A tryptophan on one of the target's helices is the landmark of this site, with hydrophobic side chains and an arginine nearby. The target is a DUF6922 domain-containing protein from the Microgenomates group, possibly just one domain of it, and the binder is a nanobody. All structures and shifts in binding described here come from computation, not measurement.

Target sequence: MIPKRLQGVLWSKRVSKLDKKRDAAYIVHQVLAHGGWQDLGWLIRTYGLGRIKRVFLDNPFRGYRPEKLNFAARILLGLKGFDEGKYGQTQLGRSR

Starting nanobody: EVQLVESGGGLVQAGGSLRLSCVASGITLKDNLLAWYRQPPGNERDWVATIFRTRGEYADSVKGRFTVSRDNAKNTLYLQMNSLEPEDTATYYCWDITYDIWGQGTLVTVSS

A model of the two together, with the target as the first chain:
Amino acid sequence: MIPKRLQGVLWSKRVSKLDKKRDAAYIVHQVLAHGGWQDLGWLIRTYGLGRIKRVFLDNPFRGYRPEKLNFAARILLGLKGFDEGKYGQTQLGRSR
Amino acid sequence: EVQLVESGGGLVQAGGSLRLSCVASGITLKDNLLAWYRQPPGNERDWVATIFRTRGEYADSVKGRFTVSRDNAKNTLYLQMNSLEPEDTATYYCWDITYDIWGQGTLVTVSS
Repeated sequence: MIPKRLQGVLWSKRVSKLDKKRDAAYIVHQVLAHGGWQDLGWLIRTYGLGRIKRVFLDNPFRGYRPEKLNFAARILLGLKGFDEGKYGQTQLGRSR
Repeated sequence: EVQLVESGGGLVQAGGSLRLSCVASGITLKDNLLAWYRQPPGNERDWVATIFRTRGEYADSVKGRFTVSRDNAKNTLYLQMNSLEPEDTATYYCWDITYDIWGQGTLVTVSS
């Protein structure tokens, strides 16, 4: 069951209507990009780091601020190289 | 039985240093997302630092003064606190974020 407190992070749909498997890409990215430490703990317990990494890589998402992307991708998921342009805003291209 | 036990707190003068320890039993801390939080008197718990493997993240108020680390052989999380200020007075808690387990806390009092 998805905790009700995550509604502030999972704002596009009511938590009661979300499914952990069907909506995994949305849930993973929203929590990685916008969640607090408690939310990250829930994410890791729910999916495991291996599945989070697979979902992250298979489903690019352009919602990350640079510091959040760096922590999520490089520190938490251990990615050494990935196409950052698919996930975060480039400094020159995003403002337009 | 799973436990996290903090120690190393006490009374210290402003400008001083303390090292807090958080020893785990019943679980292994290796590869877990671990944090320190503190609760100032009469306030809610505030984030202090988080560590994953060897990489630490810090609250702005403690950057450059506090260092989080771990010793996997001793199953222990550490917080080195330097240049302590009276505003650092709080009960300090360790948290295994991965398993959602908290310690009972250790009191740090910083006097001027």

Numbering runs sequentially along each chain and follows no antibody scheme. At the start, the target's W37 touches the nanobody's L33 in CDR1, W47 in the framework, T50 in CDR2, and W95 and I97 in CDR3. Elsewhere, CDR2 meets a hydrophobic patch of target residues L49, F71, I75 and L76, while CDR3 reaches the target's Q38 and R45.

## Variant 1: D100E

D100E lengthens a CDR3 aspartate that only grazes the target's R45. Carrying it, the nanobody is predicted to bind worse than the starting design, which remains the current lead. The glutamate forms a salt bridge with R45, and the binder's E57 reaches target W37. However, the binder's I97 loses its backbone hydrogen bond to R45 and its W95 leaves W37, losses that may outweigh the gains.

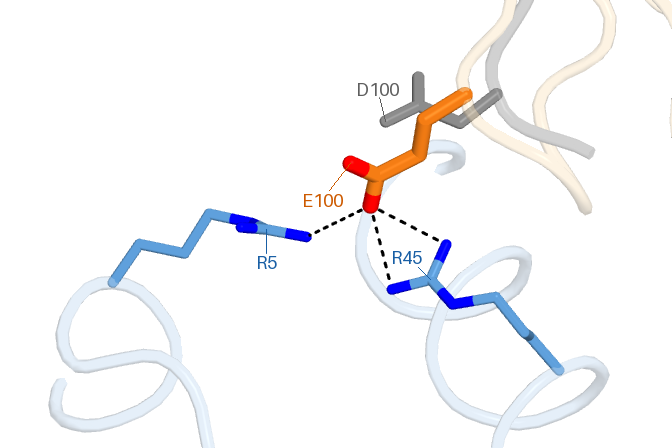
D100E near target R5 and R45, with the old side chain in gray, the new one in orange and target residues in blue. Dashes in these pictures mark polar contacts in a single prediction; the text follows the consensus of the predictions, so the two can differ.

## Variant 2: F52L

In CDR2, F52L puts leucine in place of a ring that rests against the target's L49, I75 and L76. The modelled complex is less tight than the current lead's, and the change is dropped. The variant cannot be placed reliably on the target, so there are no contacts to explain the result.

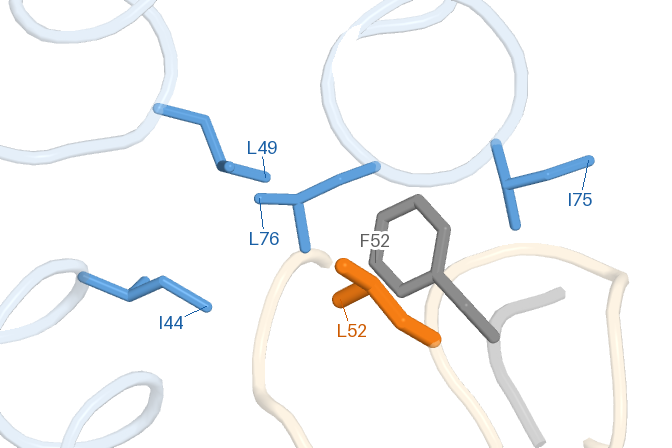
F52L with target I44, L49, I75 and L76.

## Variant 3: F52I

F52I replaces the same ring, against target L49, I75 and L76, with a β-branched side chain. Given this change, we would expect diminished binding, so phenylalanine stays. Isoleucine keeps L76 but trades L49 and I75 for the target's W37 and F71, while the binder's R53 gains hydrogen bonds to the backbone of I75 and L76. These apparently do not make up for the flat ring.

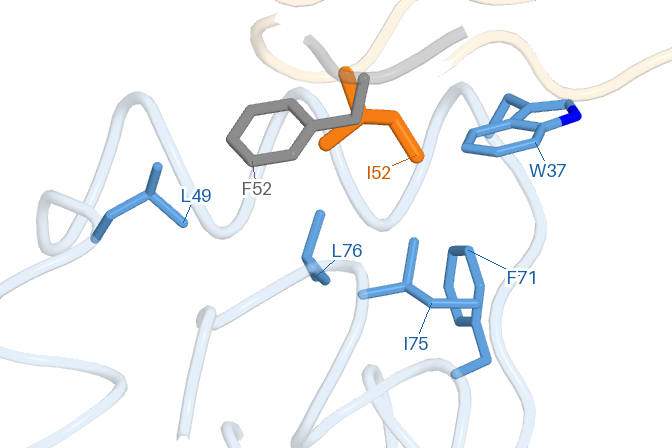
F52I among target W37, L49, F71, I75 and L76.

## Variant 4: W95Y

W95Y shrinks a CDR3 aromatic that contacts the target's W37 and Q38. Introduced into the nanobody, it improves the predicted affinity, and this variant becomes the current lead. Tyrosine keeps only the Q38 contact, and the binder's E57 now meets W37. The smaller ring may let neighboring side chains settle more comfortably around the target's tryptophan.

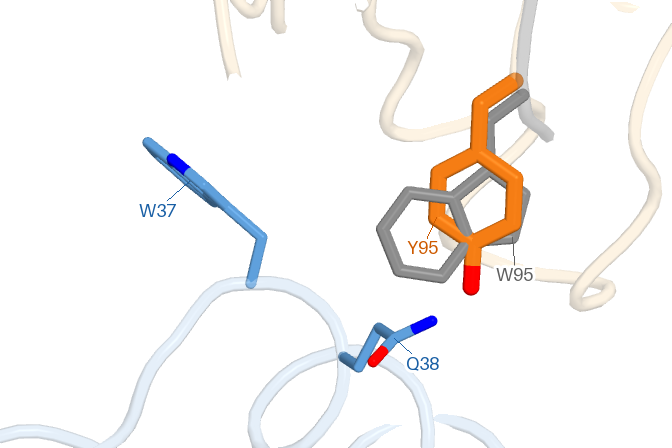
W95Y beside target W37 and Q38.

## Variant 5: F52W

F52W enlarges the CDR2 ring, which in the current lead lies against target I75 and L76. With it, the nanobody is predicted to bind far worse, and the lead is unchanged. The tryptophan adds target L49 and hydrogen bonds to the backbone of I75 and L76, but the binder's L33 loses target L40, and its I97 loses the hydrogen bond to target R45. The extra bulk probably disturbs the fit elsewhere.

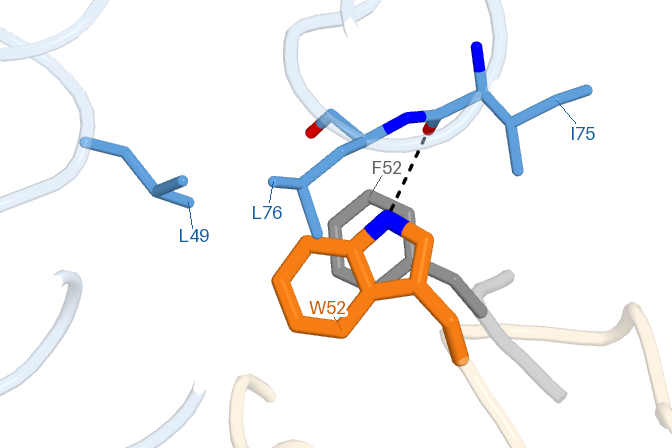
F52W with target L49, I75 and L76.

## Variant 6: E57K

E57K reverses the charge of a CDR2 residue that leans on the target's W37. The computed complex is less tight than the current lead's, so glutamate is kept. The nanobody shifts on the target, and the lysine meets target W11 instead. Added positive charge may suit this rather basic target poorly, though the shift makes a single cause hard to assign.

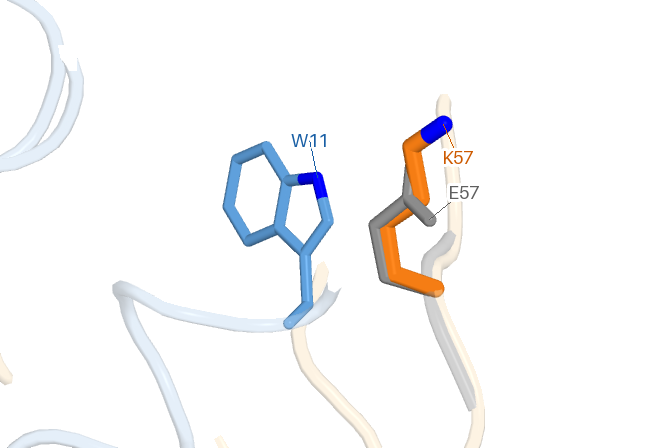
E57K near target W11, with the old binder laid onto the new pose.

## Variant 7: Y99G

Y99G removes a CDR3 side chain that makes only glancing contact with the target's R45. Binding is expected to improve, and the change joins W95Y in the current lead. Glycine is just as marginal to R45, so the contacts do not explain the gain. Perhaps the loop sits more easily without a bulky ring.

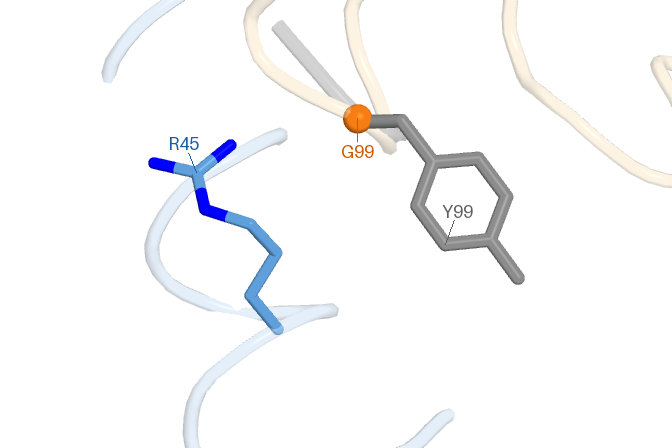
Y99G beside target R45.

## Variant 8: F52L

F52L returns on the updated lead, where the CDR2 phenylalanine touches target I75 and L76. Here the predicted affinity is severely compromised, and the change is rejected. Leucine reaches both residues and target F71 too, but the binder's L33 comes away from target L40. A branched side chain can apparently touch the same neighbors without seating the nanobody as the ring does.

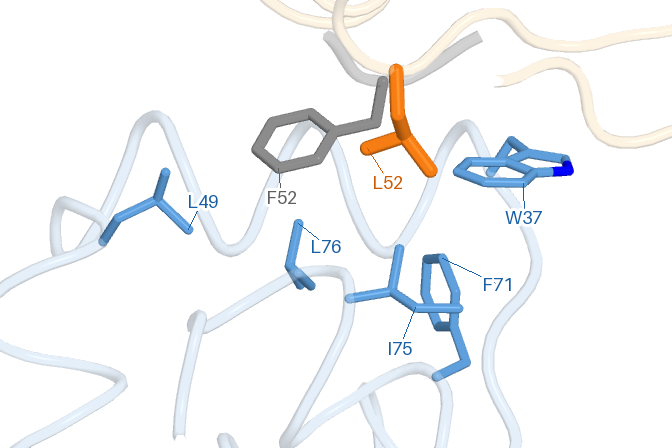
F52L among target W37, L49, F71, I75 and L76.

## Variant 9: T50I

T50I swaps a hydroxyl for an ethyl group at a CDR2 position that contacts the target's W37. Carrying it, the nanobody is predicted to bind far worse than the current lead, so threonine stays. No dependable pose emerges. The space beside W37 may be too tight for isoleucine, or the hydroxyl itself may matter.

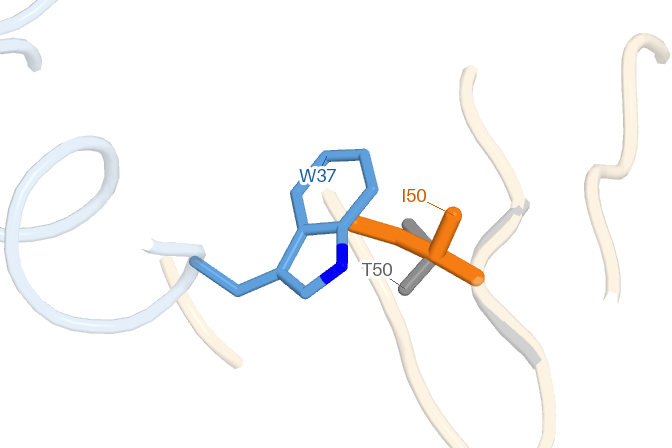
T50I beside target W37, with the variant laid onto the earlier design's pose.

## Variant 10: Y95S

Y95S replaces the CDR3 ring lying against target Q38 with a small polar side chain. The modelled complex is far less tight than the current lead's, and tyrosine is retained. The binding geometry is uncertain, but the result suggests that W95Y did not help simply by being smaller: a ring still seems necessary to fill this space.

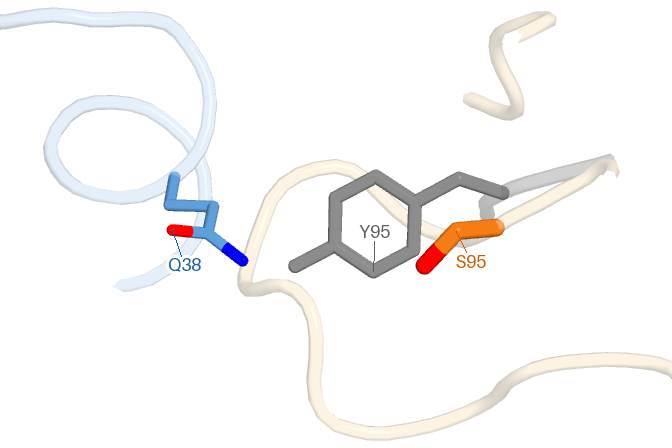
Y95S near target Q38, with the variant superposed on the earlier design's pose.

## Variant 11: F52M

F52M offers target I75 and L76 a flexible hydrophobic chain in place of the CDR2 ring they touch. We would expect greatly diminished binding, and the lead stands. There is no trustworthy pose to inspect, but together with leucine and isoleucine, methionine suggests that hydrophobicity alone is not enough here.

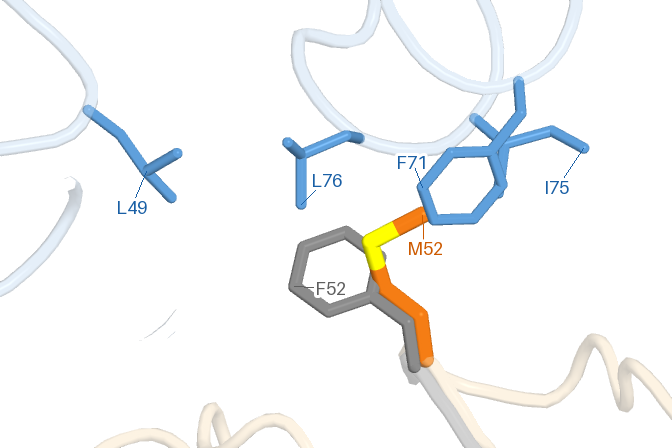
F52M with target L49, F71, I75 and L76.

## Variant 12: T98I

T98I alters a CDR3 threonine that skims the target's G41, I44 and R45. Predicted affinity is roughly conserved, and the change is not carried forward. I98 settles against I44 and makes a backbone hydrogen bond to R45. Meanwhile the binder's D100, which by now forms a salt bridge with R45 in the lead, loses that interaction. Gain and loss plausibly cancel.

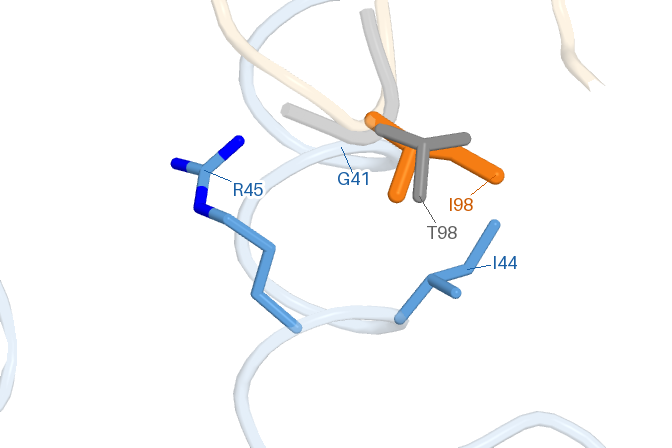
T98I alongside target G41, I44 and R45.

## Variant 13: D100E

D100E is tried again, now that the CDR3 aspartate lies against target R45 and pairs with its charge. This nanobody is predicted to bind far worse than the current lead, so aspartate stays. Glutamate keeps the salt bridge, but the binder's Y95 loses target Q38 and its I97 again loses the backbone hydrogen bond to R45. In both backgrounds, the extra methylene seems to secure the charge pair at the expense of the loop's other contacts.

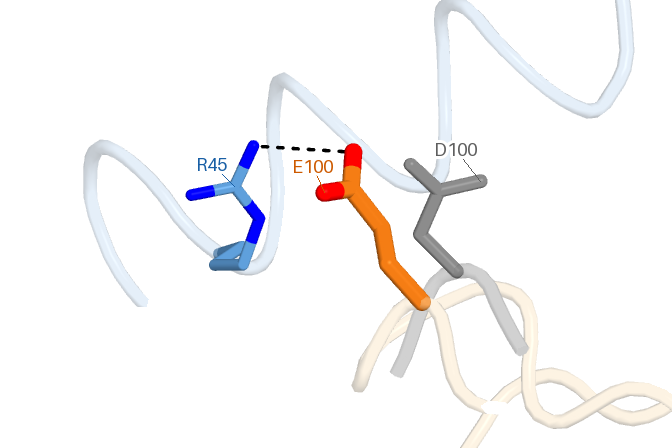
D100E beside target R45.

## Variant 14: R55W

R55W puts an indole in place of a CDR2 arginine that touches the target's I75. The computed complex is tighter, and this variant becomes the current lead. Tryptophan keeps I75 and extends to target W37 and F71, while the binder's E57 gives up W37. A broad aromatic face probably suits this hydrophobic surface better than a charged, flexible chain.

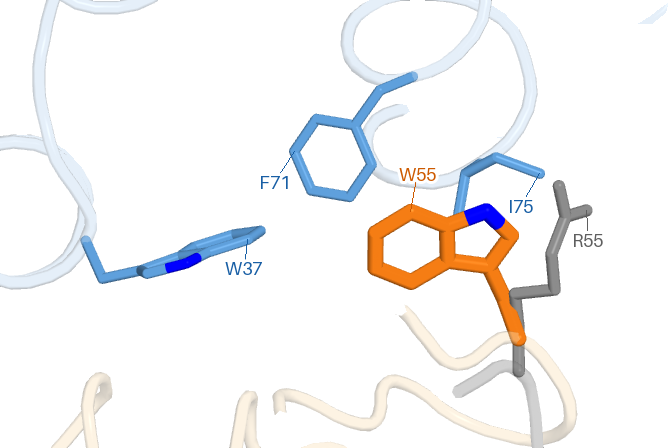
R55W with target W37, F71 and I75.

## Variant 15: T98E

T98E adds a negative charge where the CDR3 threonine lightly brushes target G41, I44 and R45. Expected binding is essentially unaltered, and the lead keeps threonine. Like isoleucine, glutamate contacts I44 and hydrogen bonds to R45 through its backbone. It makes no salt bridge, which may be why the charge brings nothing.

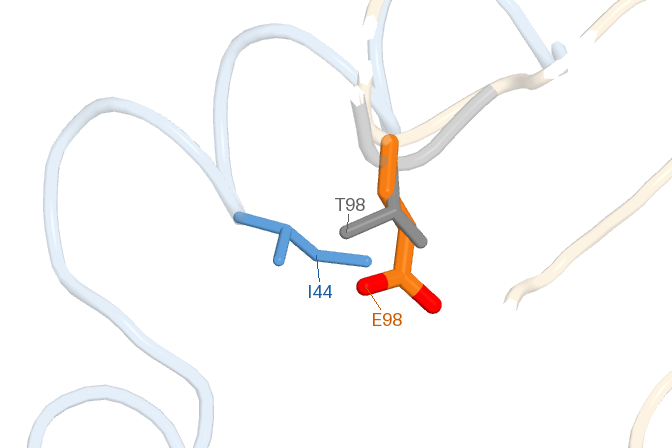
T98E next to target I44.

## Variant 16: G99E

G99E restores a side chain at the CDR3 position on the fringe of target R45. Predicted affinity is about the same, so glycine remains. Glutamate hardly engages R45 either. Since it serves about as well as glycine, the earlier gain more likely reflects losing tyrosine than acquiring glycine's flexibility.

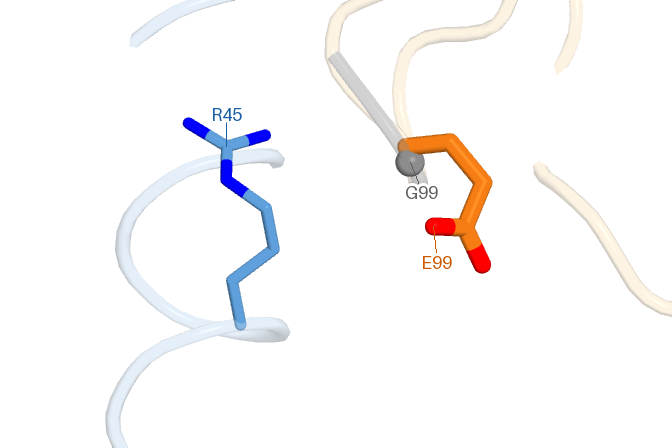
G99E near target R45.

## Variant 17: F52Y

F52Y adds a hydroxyl to the CDR2 ring that rests on target I75 and L76. Carrying it, the nanobody is predicted to bind much like the current lead, which stays as it is. Tyrosine keeps the same contacts, consistent with this position preferring a six-membered aromatic ring.

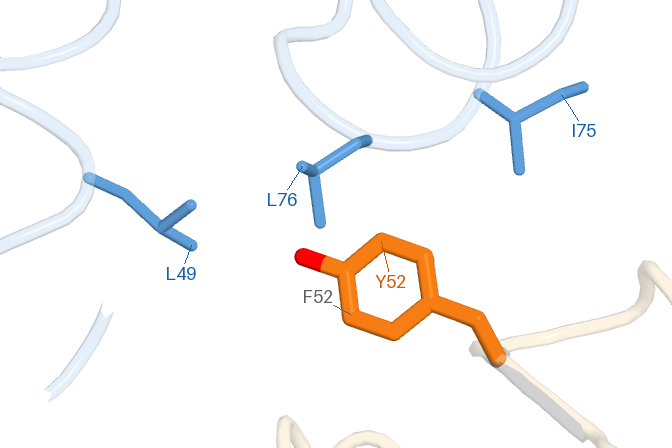
F52Y with target L49, I75 and L76.

## Variant 18: T50W

T50W puts a large ring in place of the CDR2 threonine, which now both touches and hydrogen bonds to target W37. The modelled complex is far less tight than the current lead's, and the change is discarded. No reliable placement is found. As with isoleucine, crowding and loss of the hydroxyl are both plausible causes, and these variants cannot separate them.

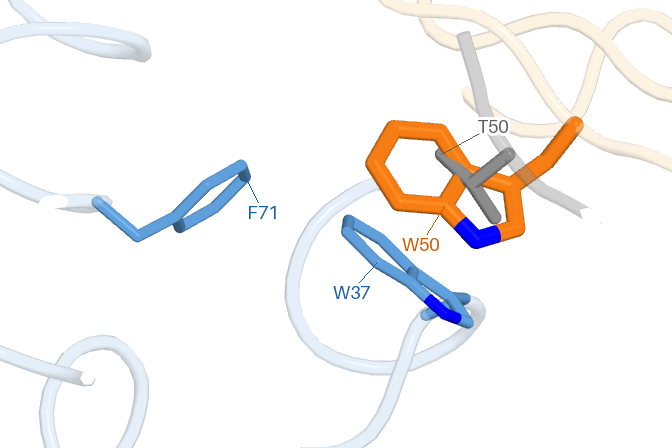
T50W near target W37 and F71.

## What this target wants from a binder

The best design overall is W95Y+Y99G+R55W. It is predicted to bind far better than the starting nanobody, and its interface is modelled with confidence.

Final nanobody: EVQLVESGGGLVQAGGSLRLSCVASGITLKDNLLAWYRQPPGNERDWVATIFRTWGEYADSVKGRFTVSRDNAKNTLYLQMNSLEPEDTATYYCYDITGDIWGQGTLVTVSS

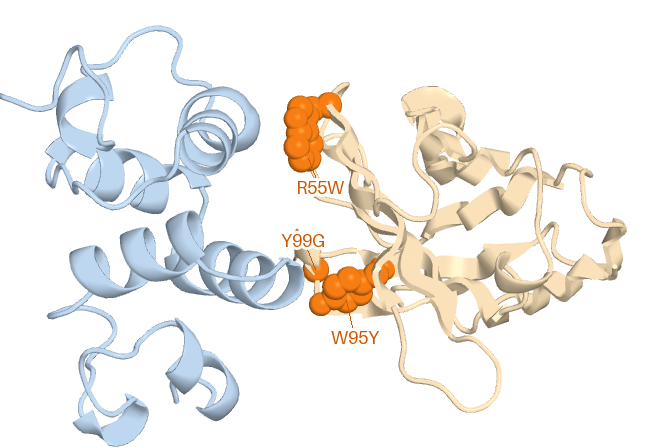
The final complex, with the target in pale blue, the nanobody in pale orange and the changes W95Y+Y99G+R55W as orange spheres.

The predictions favor a binder that surrounds the target's W37, here with L33, W47, T50, W55 and I97. Binder position 50 does best with the small, hydrogen-bonding threonine. Over the adjacent hydrophobic patch, they favor phenylalanine or tyrosine at binder position 52, against target I75 and L76, and tryptophan at 55, spanning target W37, F71 and I75.

In CDR3, the favored arrangement has tyrosine at 95 against target Q38, with the target's R45 held by the backbone of I97 and a short aspartate at 100. Position 98 tolerates both the hydrophobic and the acidic replacement tried, and 99 fares better with glycine or glutamate than with tyrosine.

The predictions argue against aliphatic side chains or tryptophan at binder position 52, larger hydrophobic residues at 50, serine at 95, lysine at 57 and glutamate at 100. Several of these make attractive new contacts while costing existing ones, so judge each change by what happens across the whole interface.